# Exploring a minibinder interface, one substitution at a time

The target is a copper amine oxidase-like N-terminal domain-containing protein from a bioreactor metagenome, possibly just one domain of it. The binder has 66 residues.

Target sequence: MLKRKIIITIGATTMTAGTDTVTLDAPAYINADSYTMLPVRAIAESFGATVTWDAASKTVTVLSGQRIISMTIGSKTMYINGTPVAMNTAAAITSDRTFLPVRDLANALGISAINWTEASGTVTLN

Starting design: MSRTFSNRLTFESAETAAERFAILKRQARELNKNGYIRMTPSLNEEDGKFYIDIDYEEFDDDDDDR

Predicted complex (target, then binder):
């Protein structure tokens, strides 16, 4: 997996991935349960992953090297390489894009460093 | 050249396994169109448990006329 620094701010229409500026179809947001929700495809593809969607079941599969990650809208369980992983809030769809809580998305992609800047509402992933 | 990866999902019921398998087959059809990725799901049963084996192969960008 590519190693990149992701900088993404709540409500912004772009994010930074390394030296790249990436346009977001839907911005990061804070949900009703106060979890920070990040756009799955934009983040995963910035690390070189392949993302596929199934509209009938509302299921996203992410292929990232040896990782195969699956998540279904409305479910609090995602799968990493066949192992169920519980999440405190469900995978969600907003503006036709899939979102996961920041911690769970980082876990799925093997990202170990998460930083939150309260003043600006900015997430940094390493 | 290509890189290959494998994984296995485990289910306790045939119904759940069949539903998930249908999803993966649809996703494979869409992915397999692009020439960068070939995903091949296979449904298997052993000892009353159900498995979906997922093999995928990523192709070099030299093979990637989209």
């Amino acid at each position: 997996m590519l190693k990149r620094k992701i900088i993404i701010t709540i409500g912004a229409t772009t994010m930074t991935a390394g030296t790249d500026t990436v346009t977001l179809d839907a911005p990061a947001y804070i949900n009703a349960d106060s979890y920070t929700m990040l756009p799955v495809r934009a983040i995963a593809e910035s690390f070189g992953a392949t993302v596929t969607w199934d509209a009938a079941s509302k299921t996203v599969t992410v292929l990232s090297g040896q990782r195969i990650i699956s998540m279904t809208i409305g479910s609090k369980t995602m799968y990493i390489n066949g192992t169920p992983v519980a999440m405190n809030t469900a995978a969600a769809i907003t503006s036709d894009r899939t979102f996961l809580p920041v911690r769970d998305l980082a876990n799925a992609l093997g990202i170990s460093a998460i930083n939150w800047t309260e003043a600006s509402g900015t997430v940094t992933l390493n | 050249m290509s890189r290959t990866f494998s994984n296995r999902l485990t289910f306790e019921s045939a119904e759940t396994a069949a539903e998930r398998f249908a999803i993966l087959k649809r996703q494979a059809r869409e992915l397999n169109k692009n020439g960068y990725i070939r995903m091949t799901p296979s449904l298997n049963e052993e000892d009353g448990k159900f498995y979906i084996d997922i093999d995928y192969e990523e192709f070099d960008d030299d093979d990637d006329d989209r």

All structures and outcomes here are a computational model's predictions, not laboratory measurements.

The binder sits against a patch of target strands and loops. From its first helix, Ile23, Arg26 and Gln27 gather around the target's Asp54, while Arg20 hydrogen-bonds to target Ser70 and Leu31 meets target Thr52. Its strands contribute Ile37, Met39, Ile54 and Tyr56, which cover the target's Thr50, Leu63, Gly65 and Ile68. Near its N-terminus, Phe5, Asn7 and Leu9 reach the target loops bearing Gln66 and Asn81.

Each candidate makes one substitution in the template, the best design so far, and is compared with it.

## 1. D64R

Asp64 lies in the binder's acidic tail and has no lasting contact with the target. With arginine there, the candidate ranks far worse, and the model cannot place it reliably. Reversing the charge might alter the tail's behavior, but the contacts offer no explanation.

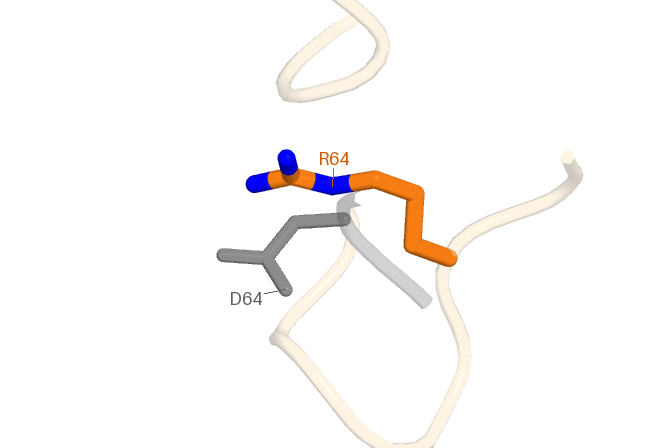
D64R overlaid on the template's pose, with the old side chain gray and the new one orange; target residues, blue in these close-ups, are too distant to appear. In every panel, a dashed line is a polar contact in that particular model; the text goes by what most predictions agree on, which may be fewer bonds.

## 2. F5W

Phe5, on the binder's first strand, rests against the target's Gly65 and Gln66. Tryptophan brings a large predicted loss and leaves the binding arrangement uncertain. Glycine exposes backbone for a flat ring to lie on, but the double ring may be too bulky here.

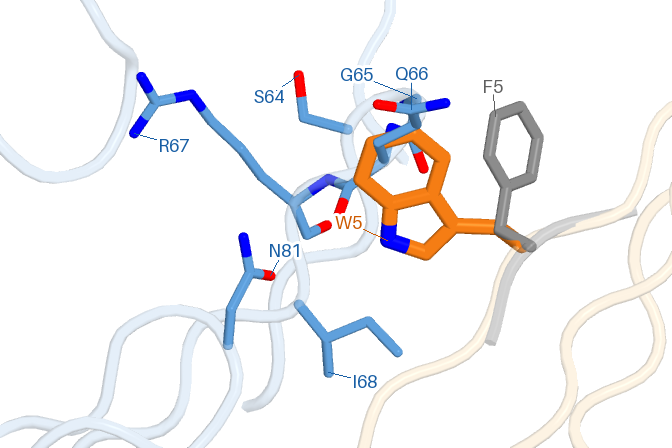
F5W overlaid on the template's pose, near target Gly65, Gln66 and Ile68.

## 3. F11Y

Phe11, on the binder's second strand, makes no consistent target contact. The tyrosine candidate ranks better and becomes the template. Tyr11 has no consistent contact either, so the cause is unclear. Its hydroxyl may suit a partly exposed position in the binder's own fold.

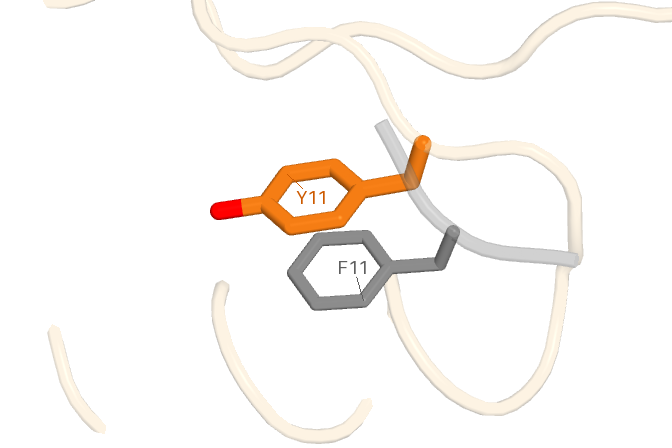
F11Y, with no target residue near enough to show.

## 4. F5Y

This substitution adds a hydroxyl to binder Phe5, the ring lying against target Gly65 and Gln66. The candidate scores far below the template, with no dependable placement. Tyrosine and tryptophan both enlarge the ring system and add a polar group, so this site may lack room for either feature.

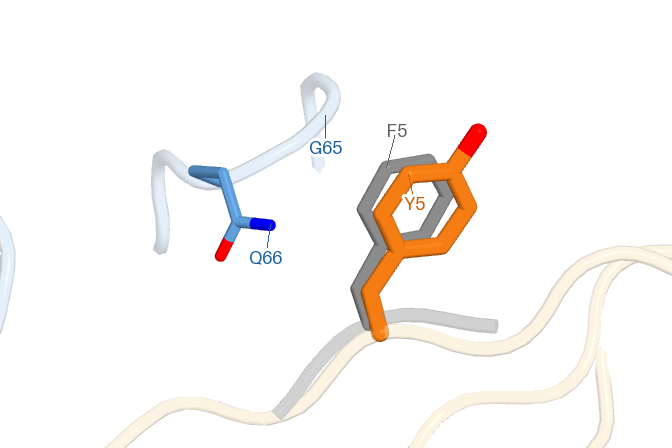
F5Y overlaid on the template's pose, beside target Gly65 and Gln66.

## 5. I37L

Ile37, on the binder's third strand, leans on target Thr50. Although leucine is its isomer, the predicted loss is large and the model no longer settles on a complex. Isoleucine branches next to the backbone, which favors strands, so moving the branch may disturb both strand and fit.

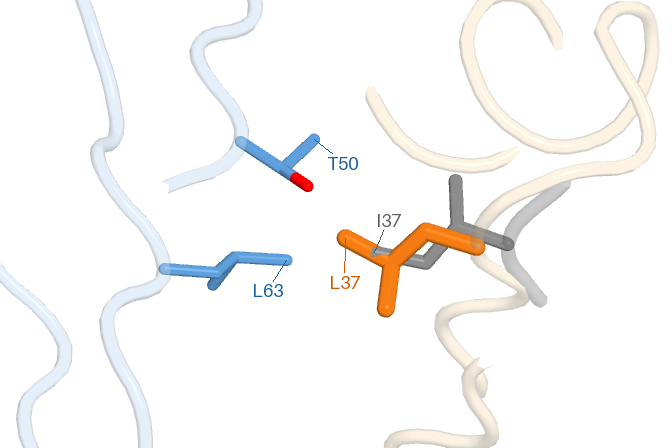
I37L overlaid on the template's pose, with target Thr50 and Leu63.

## 6. R26K

Arg26, in the binder's first helix, lies against target Asp54 and forms a salt bridge with it. Lysine ranks far worse, and its docking is unresolved. Charge alone appears insufficient: arginine reaches farther and can offer a carboxylate two hydrogen bonds from one flat group.

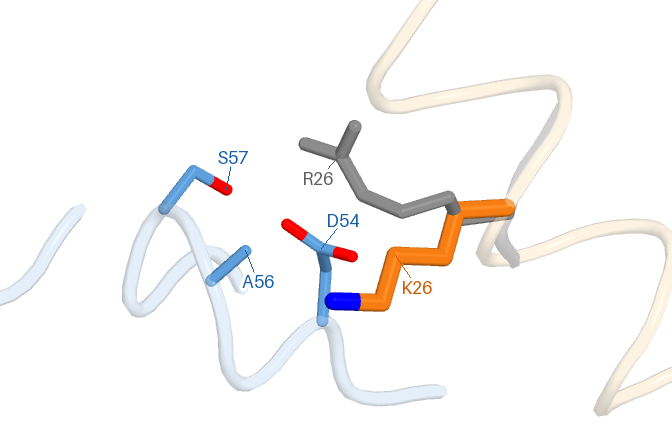
R26K overlaid on the template's pose, near target Asp54, Ala56 and Ser57.

## 7. I54A

Ile54, on the binder's fourth strand, makes a hydrophobic contact with target Ile68. Alanine scores far below it and yields no trustworthy arrangement. Removing three carbons probably leaves a gap at the interface and may loosen the binder's core.

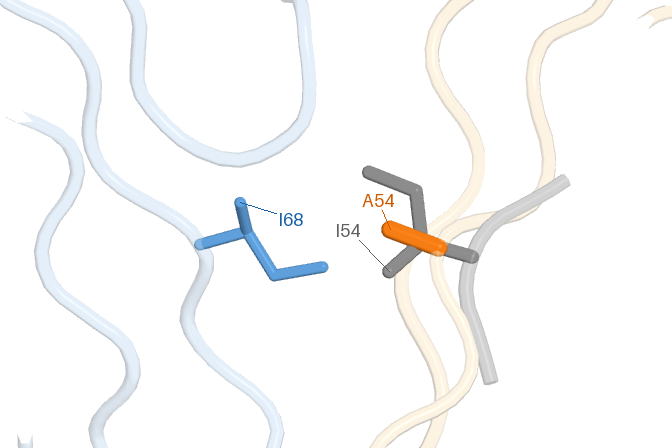
I54A overlaid on the template's pose, opposite target Ile68.

## 8. R20H

In the current template, the binder's helical Arg20 only grazes target Thr59, Ser70 and Thr72. Histidine delivers a large predicted gain, and this candidate is the new template.

His20 settles against target Tyr79, plausibly because a compact ring suits that aromatic surface better than a long, flexible chain. Neighboring contacts shift too. Binder Thr10 gains a backbone-to-backbone hydrogen bond with target Asn81, and binder Leu9 reaches target Ile68. Binder Asn7 gives up its hydrogen bond to Asn81 and meets target Gln66, which binder Phe5 releases. The benefit may come from this whole adjustment.

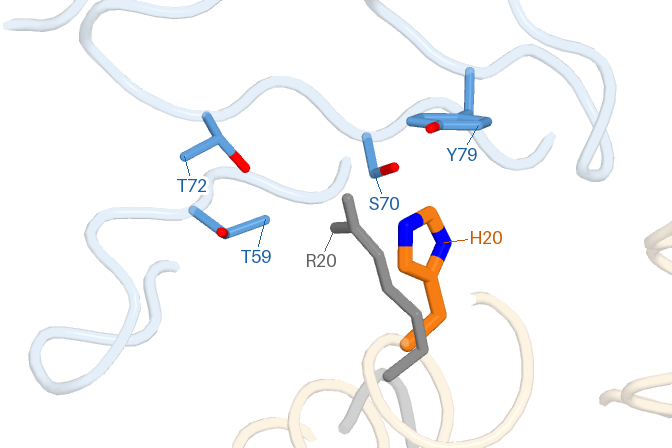
R20H among target Thr59, Ser70, Thr72 and Tyr79.

## 9. T16D

Thr16, one helical turn from His20 in the binder, also touches target Tyr79. The aspartate candidate ranks far worse. Asp16 loses that contact, probably because a carboxylate prefers water to an aromatic face. Binder Asn7 trades target Gln66 for a hydrogen bond to Asn81, and binder Tyr56 no longer rests on target Gly65.

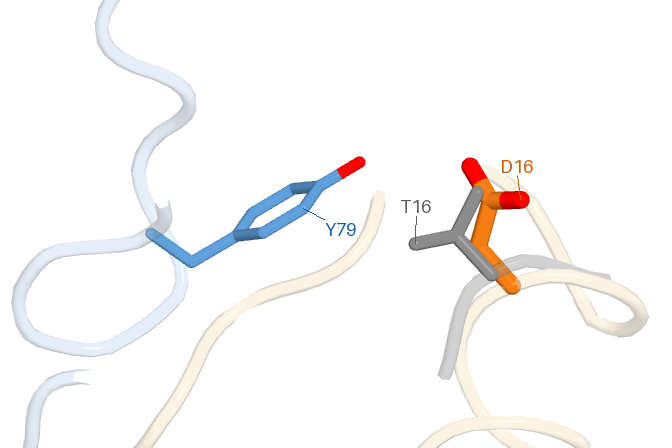
T16D next to target Tyr79.

## 10. T10A

Thr10, on the binder's second strand, bonds through its backbone to the backbone of target Asn81. Alanine gives a predicted loss. The hydrogen bond survives, so the contacts do not account for this. Threonine's stronger preference for strands may help hold the backbone in position.

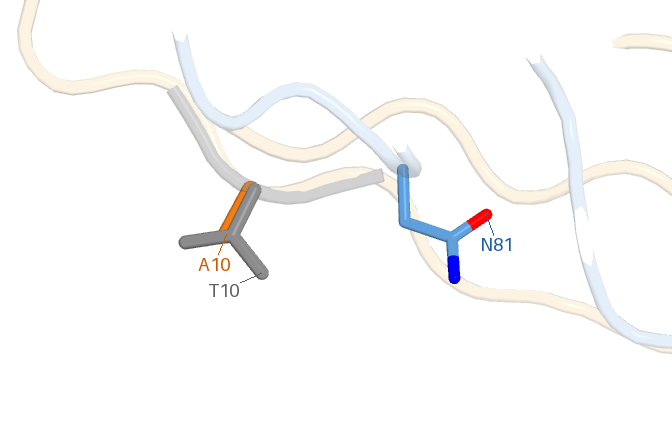
T10A beside target Asn81.

## 11. L31H

Leu31, late in the binder's first helix, sits against target Thr52. With histidine, the candidate scores far below the template and its position becomes uncertain. A rigid, polar ring is probably a poor replacement for a nonpolar chain that can nestle against threonine's methyl group.

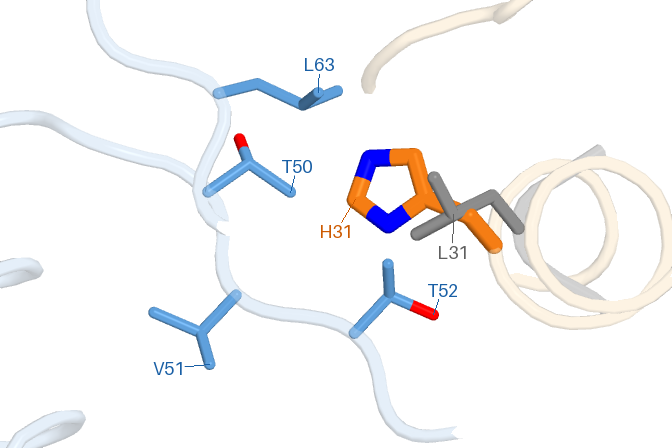
L31H overlaid on the template's pose, near target Thr50, Thr52 and Leu63.

## 12. T40V

Thr40, on the binder's third strand, stays clear of the target. Valine ranks about the same, so the template stands. Val40 also makes no lasting contact, and its similar branched shape probably serves the strand equally well.

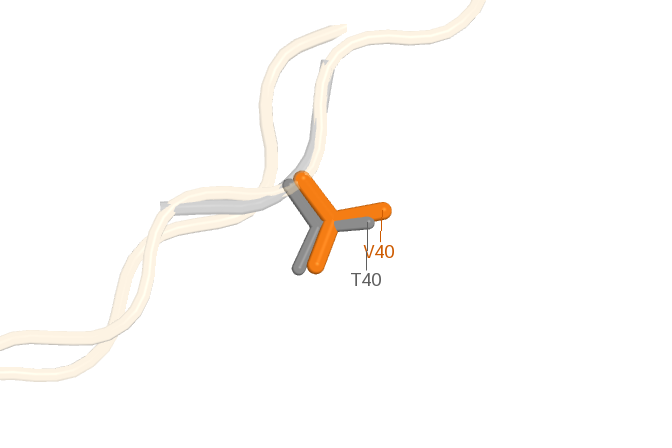
T40V, with no target residue within drawing range.

## 13. M39Q

Met39, on the same binder strand, presses against target Leu63. Glutamine causes a large predicted loss. Gln39 only brushes Leu63, and binder Phe5 and Tyr56 both lose hold of target Gly65, including Tyr56's hydrogen bond. A polar amide likely sits poorly against leucine, unsettling the neighboring contacts.

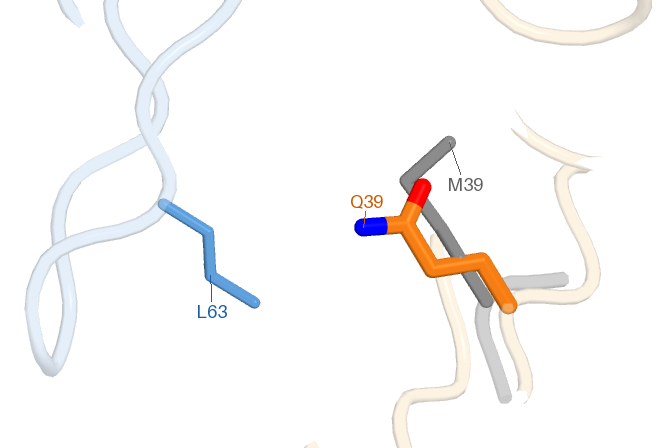
M39Q facing target Leu63.

## 14. Y56Q

Tyr56, on the binder's fourth strand, touches target Leu63, Gly65 and Ile68 and hydrogen-bonds to the Gly65 backbone. The glutamine candidate scores level with the template and is not carried forward. Gln56 keeps only the Leu63 contact, while binder Leu31 picks up target Thr50. Either that compensates, or the tyrosine's many contacts contribute less than they appear to.

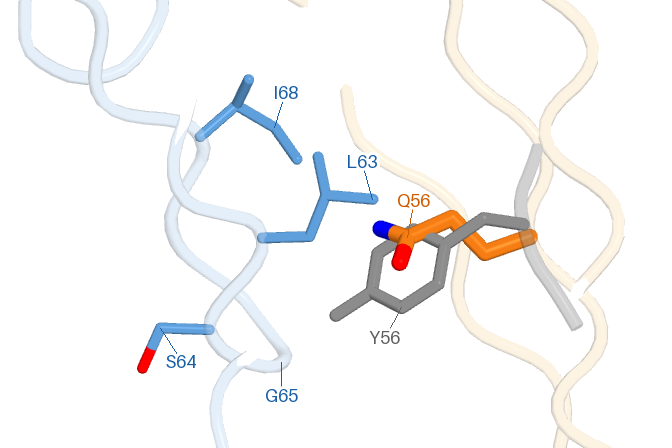
Y56Q near target Leu63, Gly65 and Ile68.

## 15. M39L

Leucine now replaces binder Met39, the partner of target Leu63. The ranking is essentially unchanged, and methionine stays. Leu39 preserves the contact. Taken with the glutamine result, this suggests that the position needs hydrophobic bulk but allows some freedom of shape.

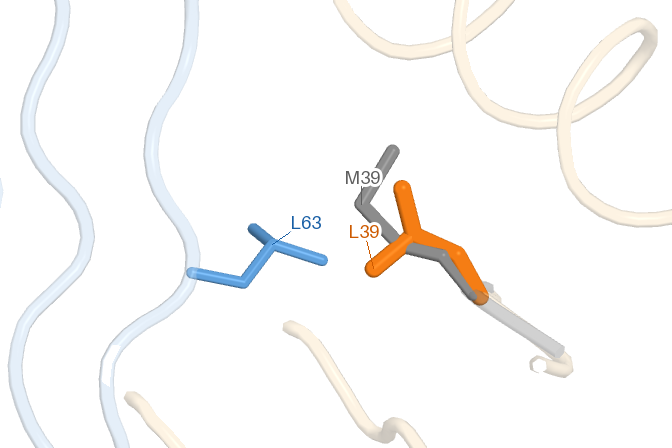
M39L facing target Leu63.

## 16. L24E

Leu24, in the binder's first helix, makes only glancing contact with target Thr61. Glutamate ranks far worse, leaving no reliable model of the complex. So faint a contact hardly explains the result. The substitution may bury an unpaired charge or disrupt how the helix sits on the binder's own sheet.

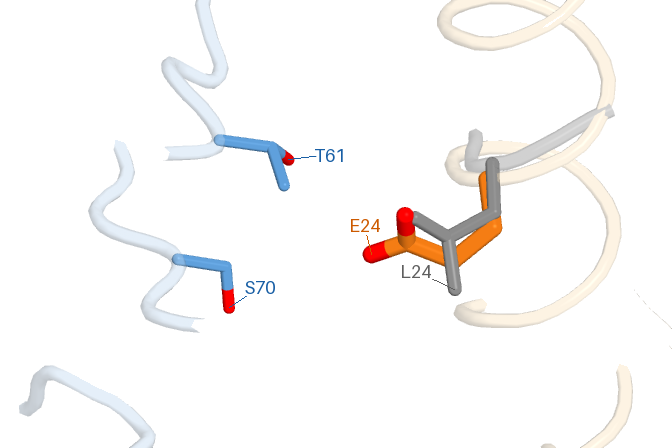
L24E overlaid on the template's pose, near target Thr61 and Ser70.

## 17. Q27R

From the binder's first helix, Gln27 lies across target Thr52, Trp53 and Asp54 and hydrogen-bonds to Thr61 and the Thr59 backbone. Arginine produces a large predicted loss, with no clear docking position. Despite the nearby acid, it is probably too long, and it cannot accept hydrogen bonds as glutamine does.

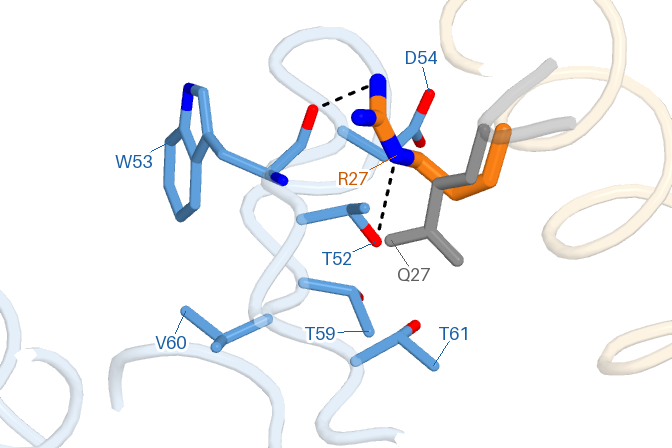
Q27R overlaid on the template's pose, among target Thr52, Trp53, Asp54, Thr59 and Thr61.

## 18. Q27H

Histidine takes the place of the same binder glutamine, with its bonds to target Thr59 and Thr61. This candidate scores far below the template and cannot be placed with certainty. Histidine can both donate and accept hydrogen bonds, so the two results together suggest that the amide's particular reach and geometry matter.

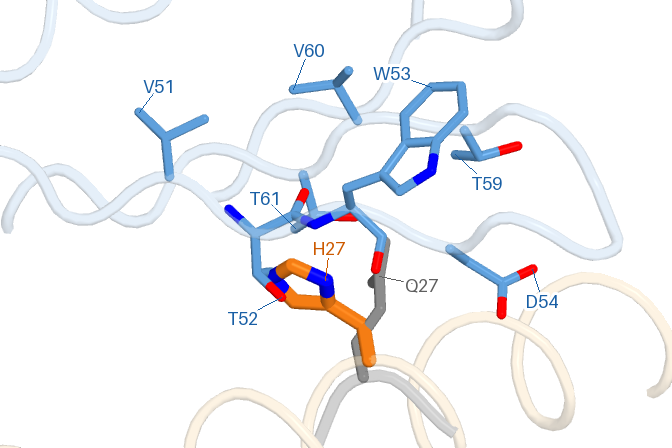
Q27H overlaid on the template's pose, among target Thr52, Asp54, Thr59 and Thr61.

## 19. N7P

Asn7, in the loop between the binder's first two strands, touches target Gln66 and Ile68 and hydrogen-bonds to the backbone of Gly65 and Gln66. Proline brings a predicted gain and enters the template.

Pro7 gives up the hydrogen bonds but stays against Gln66 and Ile68. Binder Phe5 regains target Gln66, while binder Tyr56 loses target Ile68. Proline may stiffen the loop in a suitable shape while offering Ile68 a nonpolar ring.

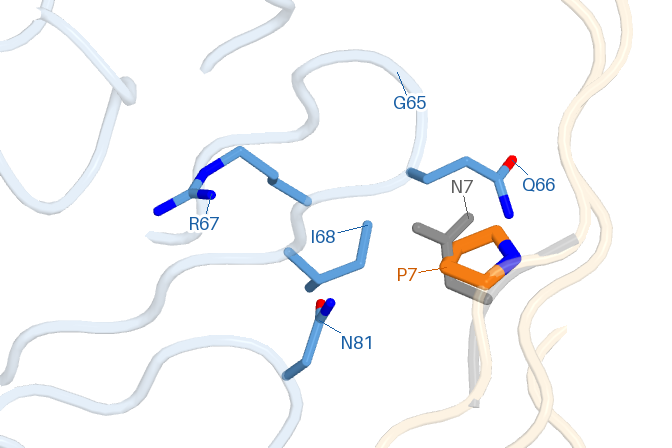
N7P near target Gly65, Gln66, Ile68 and Asn81.

## The resulting design

The best design combines F11Y, R20H and N7P. It ranks far better than the start, and its interface is predicted with confidence. In this model, binder Tyr11 touches target Gly82, and binder Ser6 and Glu58 form hydrogen bonds with target Gln66 and Thr50, respectively.

Final sequence: MSRTFSPRLTYESAETAAEHFAILKRQARELNKNGYIRMTPSLNEEDGKFYIDIDYEEFDDDDDDR

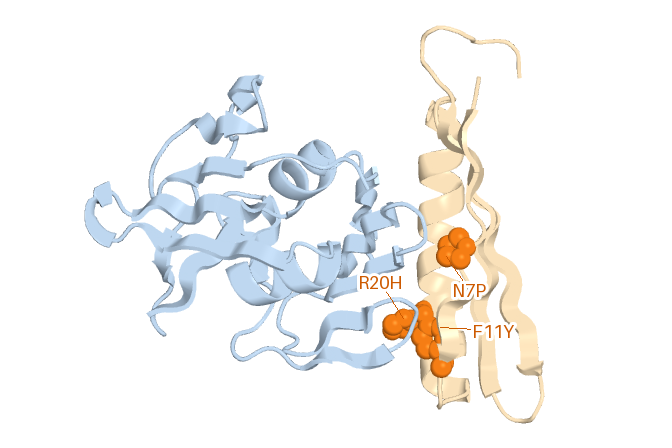
The final complex, with the target pale blue, the binder pale orange and the side chains that differ from the start as orange spheres.

## What this target wants from a binder

The predictions favor precise polar partners around the target's Asp54, Thr59 and Thr61: arginine at binder position 26 and glutamine at 27. Even chemically related replacements fare badly.

Beside these, they favor well-fitted nonpolar side chains. Binder Leu31 and Ile37 cover target Thr52 and Thr50, methionine or leucine at 39 meets target Leu63, and binder Ile54 meets target Ile68. The target's Gly65 and Gln66 loop is best served by phenylalanine at 5 and proline at 7. Target Tyr79 pairs with binder His20 and Thr16, and target Asn81 with the binder backbone at 10, where threonine ranks above alanine. Tyrosine is preferred at 11, for unclear reasons, while positions 40 and 56 each tolerate the replacement tried.

The predictions argue against larger rings at 5, a shifted branch at 37, alanine at 54, the polar residues tried at 31 and 39, and acids at 16 and 24. They also disfavor arginine at 64, a reminder that a residue can affect the modelled complex without touching the target.